# Antibody Fv variants against a PepSY domain-containing protein

The target is a PepSY domain-containing protein from Nitrososphaerota.

Target sequence: MTPVRNQKDVEKAASRAIEALYGPEIKDLRIRVLLPFPNEHKQEGWDANVTFLLKGKQYTVDLLINQDDGQITNARLIDTMTPL

Starting Fv, numbered sequentially along each chain: VH: EVQLLESGGGLVQPGGSLRLSCAASGFTFSDYYVSWVRQAPGKGLEWVSSISDLTGATYYADSVKGRFTISRDNSKNTLYLQMNSLRAEDTAVYYCARDDPLPGDRGDGFDVWGQGTTVTVSS VL: QAVLTQPASLSASPGASASLTCTLRSGINVGNYDIYWYQQKPGSPPQYLLRYNSDSDKQQGSGVPSRFSGSKDASANAGILLISGLQSEDEADYYCMIDHILPFVFGGGTKLTVL

Predicted starting complex, target first:
Amino acid sequence: MTPVRNQKDVEKAASRAIEALYGPEIKDLRIRVLLPFPNEHKQEGWDANVTFLLKGKQYTVDLLINQDDGQITNARLIDTMTPL
Amino acid sequence: EVQLLESGGGLVQPGGSLRLSCAASGFTFSDYYVSWVRQAPGKGLEWVSSISDLTGATYYADSVKGRFTISRDNSKNTLYLQMNSLRAEDTAVYYCARDDPLPGDRGDGFDVWGQGTTVTVSS
Amino acid sequence: QAVLTQPASLSASPGASASLTCTLRSGINVGNYDIYWYQQKPGSPPQYLLRYNSDSDKQQGSGVPSRFSGSKDASANAGILLISGLQSEDEADYYCMIDHILPFVFGGGTKLTVL
Repeated sequence: MTPVRNQKDVEKAASRAIEALYGPEIKDLRIRVLLPFPNEHKQEGWDANVTFLLKGKQYTVDLLINQDDGQITNARLIDTMTPL
Repeated sequence: EVQLLESGGGLVQPGGSLRLSCAASGFTFSDYYVSWVRQAPGKGLEWVSSISDLTGATYYADSVKGRFTISRDNSKNTLYLQMNSLRAEDTAVYYCARDDPLPGDRGDGFDVWGQGTTVTVSS
Repeated sequence: QAVLTQPASLSASPGASASLTCTLRSGINVGNYDIYWYQQKPGSPPQYLLRYNSDSDKQQGSGVPSRFSGSKDASANAGILLISGLQSEDEADYYCMIDHILPFVFGGGTKLTVL
């Protein structure tokens, strides 16, 4: 159990989650949008929109991450596209 | 001994360019989040840019976005800052700093700093 | 509004204690943040002092005397750096920092004078 209190911690949690969901061949993971969840006043976790490359396609995934233990409480595929 | 050493500062005219370097020794450079922090004369500390050890993602303060480029060469244990379109307000001492990633713990923020390199932007 | 606010200066006597505050803007809660503290003497780079989140989640910098400690004042929405048993070499600028969505935000710094 590792707290997730900043963007650096989110990078680690997101990288582990995306590798677990999509395998080790993912590349170029980026946090596109990061928001306190549900909001900055009563933060319980993170809402992270991440992108990564896998086999020539760009994936966009939303992650909800618990701030106390780094567990992914929700993951949602938003988009896949072929980059130019 | 863990050390960071900046170089590449100097006097430059507005609109000019400089490339700063930060040589790291005494630790596994590739395992660390590394950053540039600057301090204008008589002023406080201002974060400038960071580069992730894990993803290689780069981050910039709004004041330098589009003008500065951070990069690292892990084979040379060196952090770089390419500064273009320099302005008078970029005049500062530029420090490099690392964030110590402790296992099972949060990092220690900037636990090691270099001595700084001075950039002066003046006509 | 500045994200972190520190008083510009503070004076205290040798042997006394100094309490340096780092106040977060309204809309964010000090309870959610690691608060980092740095000391800077003239002509030198900043040096890491400590991080404080809670009494069970904190870190002292290497070689930093135990008379330096961190805490939080939830009612003031502030991080606190306490320096007890003040010595003349504690005269310096002190910066707080947080790391959240924007990687690193510093306070404006407090100049501590030991008289």

All structures and binding outcomes here are computed predictions, not experimental measurements.

Round 1. Light-chain F104T replaces a CDR-L3 phenylalanine that has no consistent contact with the target. Predicted binding is improved, and the variant becomes the parent sequence. Thr104 makes no lasting contact either. Elsewhere, heavy-chain Arg106 gains packing against target Pro3 and light-chain Arg51 is no longer near the like-charged target Arg5, but light-chain contacts with target Arg5 and Asn6 are lost. The benefit is probably indirect, and the contacts do not clearly explain it.

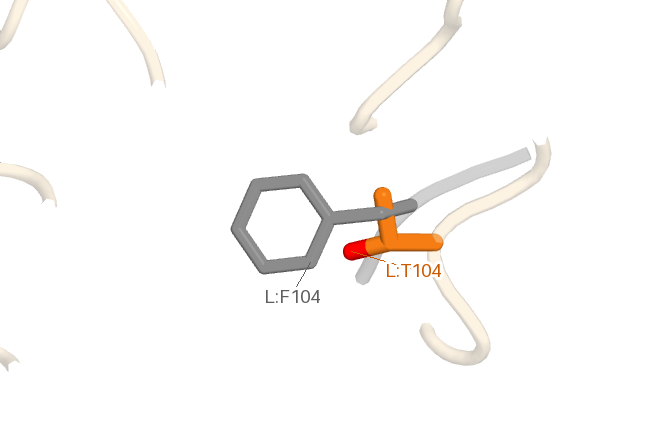
Light-chain F104T, with the old side chain gray and the new one orange; target residues, blue in other close-ups, are too distant to appear. Only one of the repeated predictions is pictured each time, with dashes for its possible hydrogen bonds; the text goes by what most predictions agree on, which may be fewer bonds.

Round 2. Heavy-chain L54Y puts tyrosine in place of a CDR-H2 leucine that rests against target Lys12. Predicted binding is much weaker, so the parent sequence stays. The variant has no reliably modelled pose, but the larger ring may not fit beside the target helix.

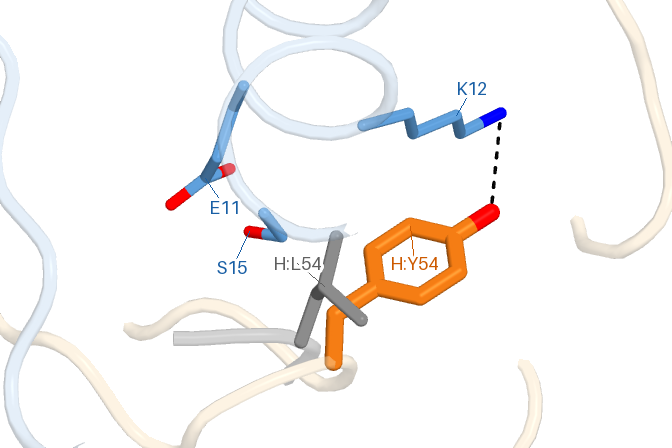
Heavy-chain L54Y beside target Glu11, Lys12 and Ser15.

Round 3. Heavy-chain S52Y and D99Q are combined with light-chain D57W. Heavy-chain Ser52 hydrogen-bonds to target Glu11, while heavy-chain Asp99 and light-chain Asp57 form salt bridges with target Lys8 and Arg5, respectively. The set is predicted to destabilize the complex greatly and is dropped. No dependable pose emerges. Giving up a small hydrogen-bond donor and two complementary charges is a plausible cause, though the effects cannot be separated.

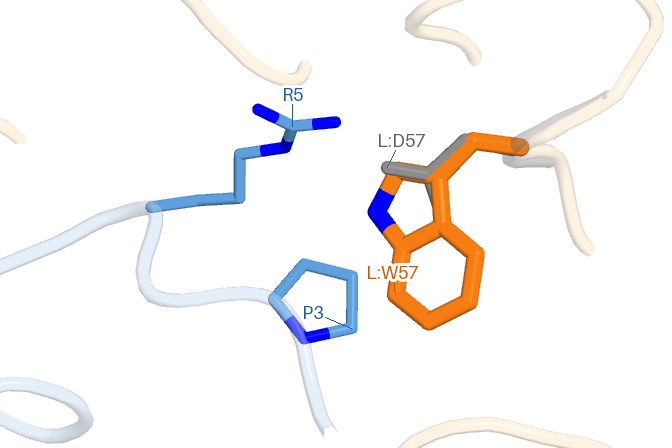
Light-chain D57W, overlaid on the parent pose, with target Pro3 and Arg5.

Round 4. Heavy-chain Y59R replaces a CDR-H2 tyrosine that hydrogen-bonds to target Glu11. Predicted binding is sharply reduced, and Tyr59 is retained. The variant cannot be placed on the target with confidence. Although arginine can pair with glutamate, its flexible chain may not reproduce the geometry of a hydroxyl held on a rigid ring.

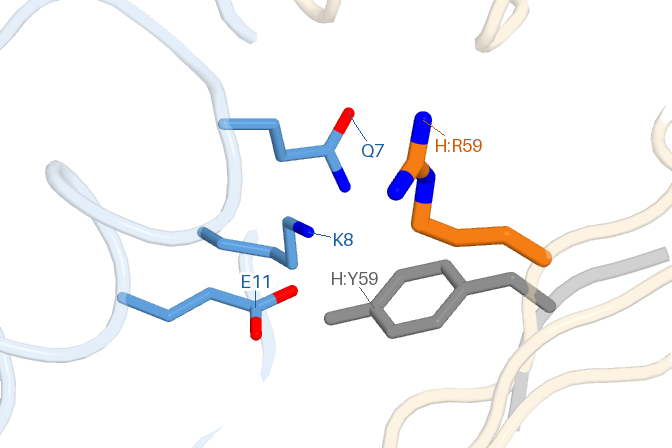
Heavy-chain Y59R near target Gln7, Lys8 and Glu11.

Round 5. Heavy-chain D100G and R106Y accompany light-chain I101L. In CDR-H3, Asp100 has no persistent target contact and Arg106 lies against target Pro3 and the like-charged Arg5. In CDR-L3, Ile101 covers target Leu34, Pro36 and Trp46. Predicted binding is weaker, and none of the three is kept. Tyr106 meets target Thr2, Asp9 and Lys12 and hydrogen-bonds to target Arg16, but Leu101 misses target Pro36, and light-chain Asn29 loses its hydrogen bond to the backbone of target His41. A poorer hydrophobic fit may contribute, though no replacement is tested alone.

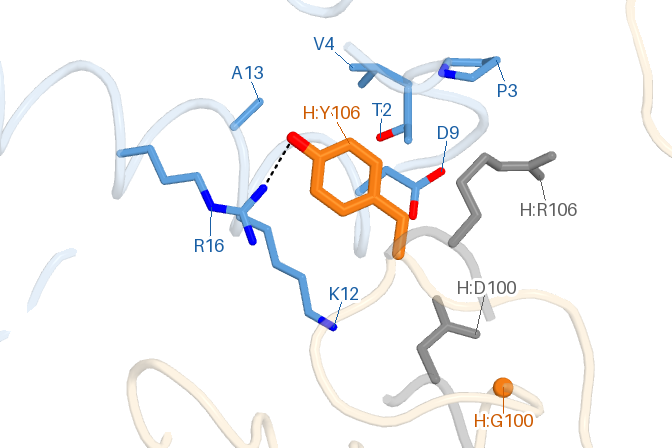
Heavy-chain R106Y and D100G, with target residues including Thr2, Asp9, Lys12 and Arg16.

Round 6. Heavy-chain L54I joins light-chain N32D and I101W. Leu54 touches target Lys12, and Ile101 sits on target Leu34, Pro36 and Trp46. Asn32, in CDR-L1, hydrogen-bonds to the backbone of target Glu40 and His41 and contacts target Gln43. The combination greatly reduces predicted binding and is set aside. With no trustworthy pose, the cause is uncertain: tryptophan may overfill the hydrophobic patch, or the new aspartate may be repelled by target Glu40.

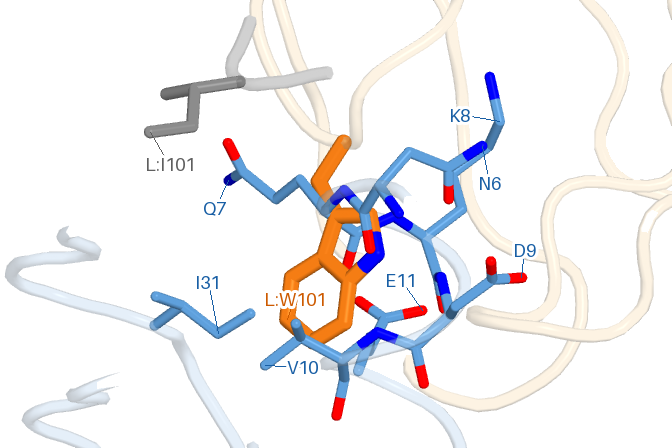
Light-chain I101W, overlaid on the parent pose, with target Asn6 through Glu11 and Ile31.

Round 7. Heavy-chain T55S comes with light-chain I101S and L102D. Thr55, in CDR-H2, hydrogen-bonds to target Glu11, touches target Leu29 and bonds through its backbone to target Arg30. Ile101 covers the hydrophobic patch, and its neighbor Leu102 holds target Gln7 through packing and a backbone hydrogen bond. Predicted binding is far weaker, leaving the parent sequence in place. No clear binding mode is found. Putting polar side chains at two nonpolar positions probably sacrifices packing, but the share of each replacement is unknown.

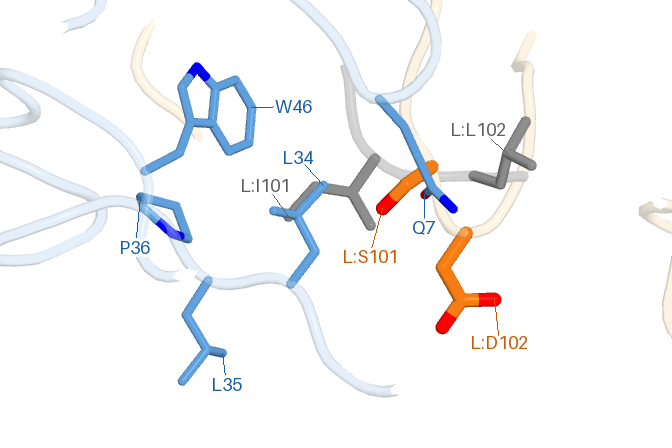
Light-chain I101S and L102D, overlaid on the parent pose, with target Gln7, Leu34, Leu35, Pro36 and Trp46.

Round 8. Light-chain N53Y replaces a CDR-L2 asparagine that only grazes target Arg5. It is predicted to stabilize the complex and enters the parent sequence. Tyr53 lies against that arginine, and salt bridges form from light-chain Asp34 to target Arg5 and from light-chain Arg25 to target Glu40. Some CDR-L1 hydrogen bonds and the packing on target Pro3 are lost. The broad aromatic ring probably supports the arginine in a position where it can reach Asp34.

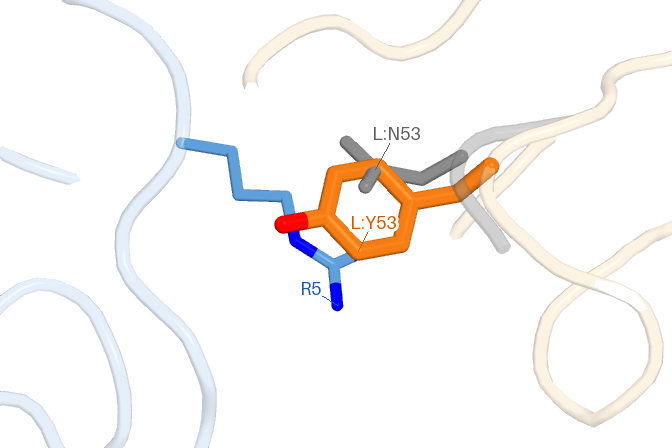
Light-chain N53Y with target Arg5.

Round 9. Light-chain D99S replaces a CDR-L3 aspartate that packs against and hydrogen-bonds to target Asn6 and forms a salt bridge with target Lys8. Predicted binding is greatly reduced, so the aspartate stays. Ser99 only brushes target Arg5 and Asn6. Being shorter and neutral, serine apparently supplies neither the reach nor the charge that this site favors.

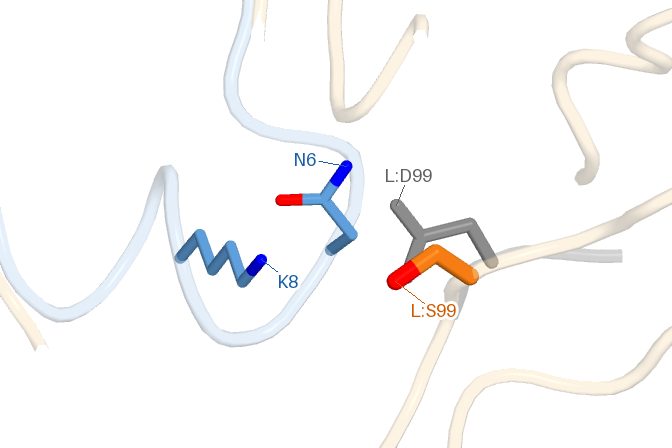
Light-chain D99S beside target Asn6 and Lys8.

Round 10. Light-chain Y53Q exchanges the tyrosine lying against target Arg5 for glutamine. This is predicted to destabilize the complex strongly, and Tyr53 remains. Gln53 still contacts the arginine, but the salt bridge from light-chain Asp34 disappears. Contact alone seems insufficient, which supports the idea that the ring positions target Arg5.

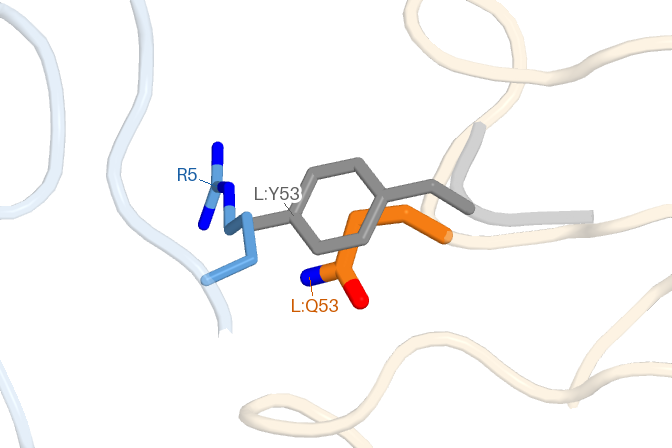
Light-chain Y53Q with target Arg5.

Round 11. Heavy-chain Y33Q is combined with light-chain G27N and Y53Q. Tyr33, in CDR-H1, rests on target Lys8 and Glu11 and hydrogen-bonds to the latter. Gly27, in CDR-L1, skims target Glu40 and His41, and Tyr53 contacts target Arg5. Predicted binding is much weaker, and the variant is discarded. Its placement is too uncertain to yield contacts. Y53Q was already very costly alone, so this round says little about the other two replacements.

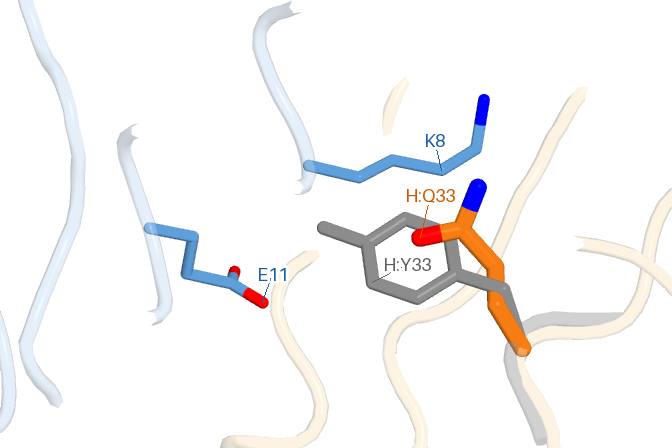
Heavy-chain Y33Q, overlaid on the parent pose, with target Lys8 and Glu11.

Round 12. Heavy-chain D100Y, L102T and P103G all fall in CDR-H3. In the current parent sequence, Asp100 sits near the like-charged target Asp9, Leu102 has no regular target contact, and Pro103 just reaches target Lys12. Predicted binding is stronger, and all three are carried forward. Tyr100 hydrogen-bonds to target Asn6 and packs against target Asn6 and Lys8, while Thr102 and Gly103 only graze target Lys12. Heavy-chain Leu54 gains contact with target Glu11, and heavy-chain Arg106 with target Thr2 and Pro3. Trading repulsion for packing may explain the gain, but the other two replacements could also help by reshaping the loop.

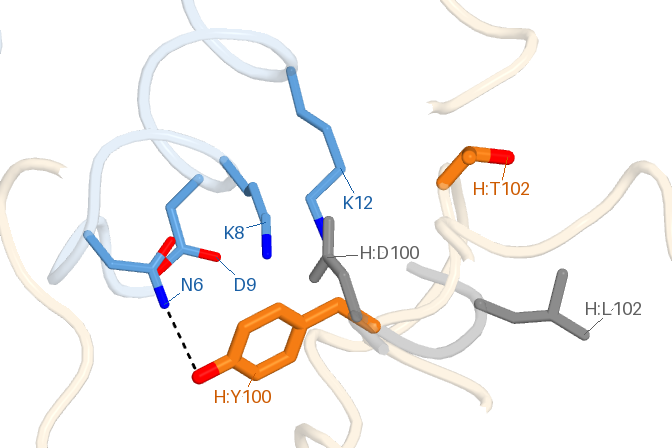
Heavy-chain D100Y and L102T near target Asn6, Lys8, Asp9 and Lys12.

Round 13. Heavy-chain T55R replaces the threonine that hydrogen-bonds to target Glu11 and contacts target Leu29 and Arg30. A large reduction in predicted binding follows, and the parent sequence stands. Arg55 forms a salt bridge with target Glu19 and lies along target Ile26 and Leu29. This position's hydrogen bonds to target Glu11 and Arg30 are gone, and heavy-chain Ala57 also loses target Arg30. The new charge pair apparently cannot compensate for the loop's poorer fit.

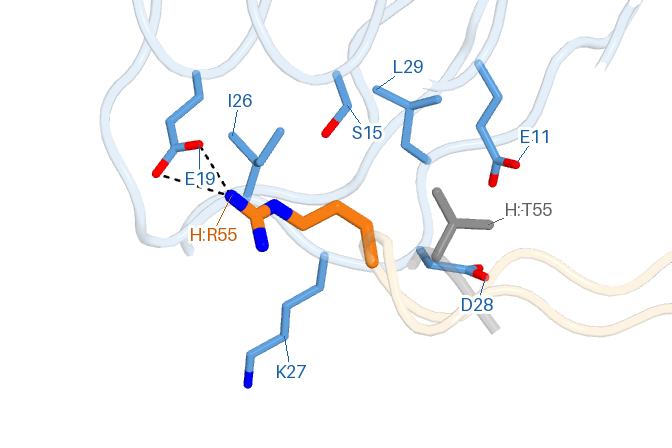
Heavy-chain T55R, with target residues including Glu11, Glu19, Ile26 and Leu29.

Round 14. Heavy-chain T55Q replaces the same threonine, with its contacts to target Glu11, Leu29 and Arg30. Predicted binding is reduced, though less than with arginine, and Thr55 is kept. Gln55 preserves the backbone bond to target Arg30 and adds hydrogen bonds to target Ser15 and the backbone of target Leu29. It no longer engages target Glu11, however, and heavy-chain Tyr33 and Ala57 lose packing on target Glu11 and Arg30, respectively. Both longer side chains seem to overshoot a site that suits compact threonine.

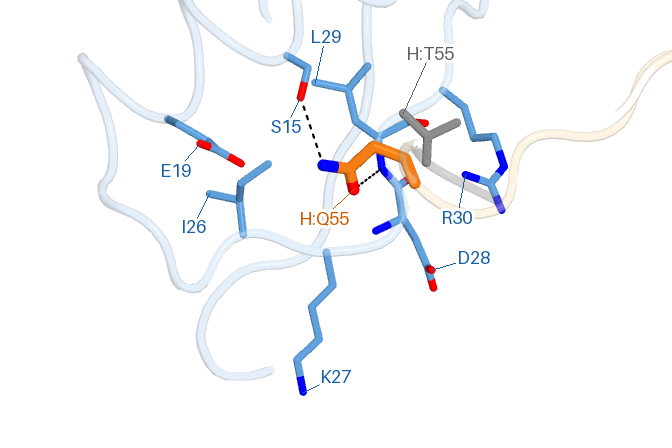
Heavy-chain T55Q, with target residues including Ser15, Leu29 and Arg30.

Round 15. Light-chain Y53R substitutes arginine for the tyrosine resting on target Arg5. The replacement is predicted to destabilize the complex severely and is not adopted. Arg53 still touches target Arg5, but brings a positive charge beside it. The salt bridge to target Glu40 and the packing on target Thr2 and Pro3 are lost, although some light-chain hydrogen bonds are gained. Repulsion probably plays a part, and the glutamine result suggests that losing the ring is costly in itself.

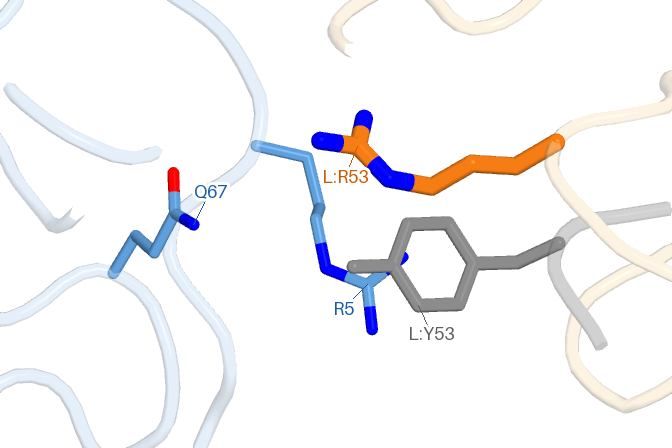
Light-chain Y53R with target Arg5 and Gln67.

The best design is the parent sequence from round 12, carrying light-chain F104T and N53Y and heavy-chain D100Y, L102T and P103G. Its predicted binding is much stronger than that of the starting Fv, and its interface is modelled with confidence.

Final sequence: VH: EVQLLESGGGLVQPGGSLRLSCAASGFTFSDYYVSWVRQAPGKGLEWVSSISDLTGATYYADSVKGRFTISRDNSKNTLYLQMNSLRAEDTAVYYCARDYPTGGDRGDGFDVWGQGTTVTVSS VL: QAVLTQPASLSASPGASASLTCTLRSGINVGNYDIYWYQQKPGSPPQYLLRYYSDSDKQQGSGVPSRFSGSKDASANAGILLISGLQSEDEADYYCMIDHILPTVFGGGTKLTVL

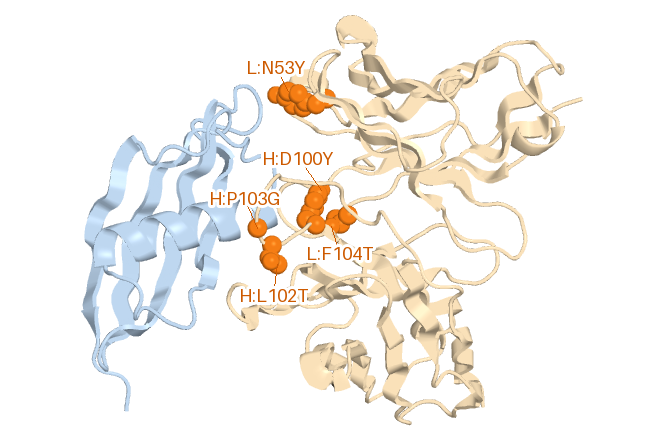
The whole final complex, with the target pale blue, the binder pale orange and side chains that differ from the start as orange spheres.

The predictions favor a binder that meets the target's basic residues with both acids and aromatic rings. Target Arg5 pairs with light-chain Asp34 and Asp57 and rests on light-chain Tyr53, which outranks asparagine, glutamine and arginine. Target Lys8 pairs with Asp99 of each chain and contacts heavy-chain Tyr33 and Tyr100, although Tyr100 is tested only alongside other replacements.

Around target Glu11, the models favor neutral hydroxyl donors: heavy-chain Tyr33, Ser52, Thr55 and Tyr59. Aliphatic side chains complete the interface, with heavy-chain Leu54 on the target helix, light-chain Leu102 on target Gln7, and light-chain Ile101 over target Leu34, Pro36 and Trp46. The evidence for those two light-chain positions comes only from combined replacements.

The predictions argue against tyrosine at heavy-chain 54, long side chains at heavy-chain 55, arginine at heavy-chain 59, and removing either the ring at light-chain 53 or the acid at light-chain 99. They also favor keeping the hydrogen bonds to target Glu11 over trading them for new polar contacts nearby.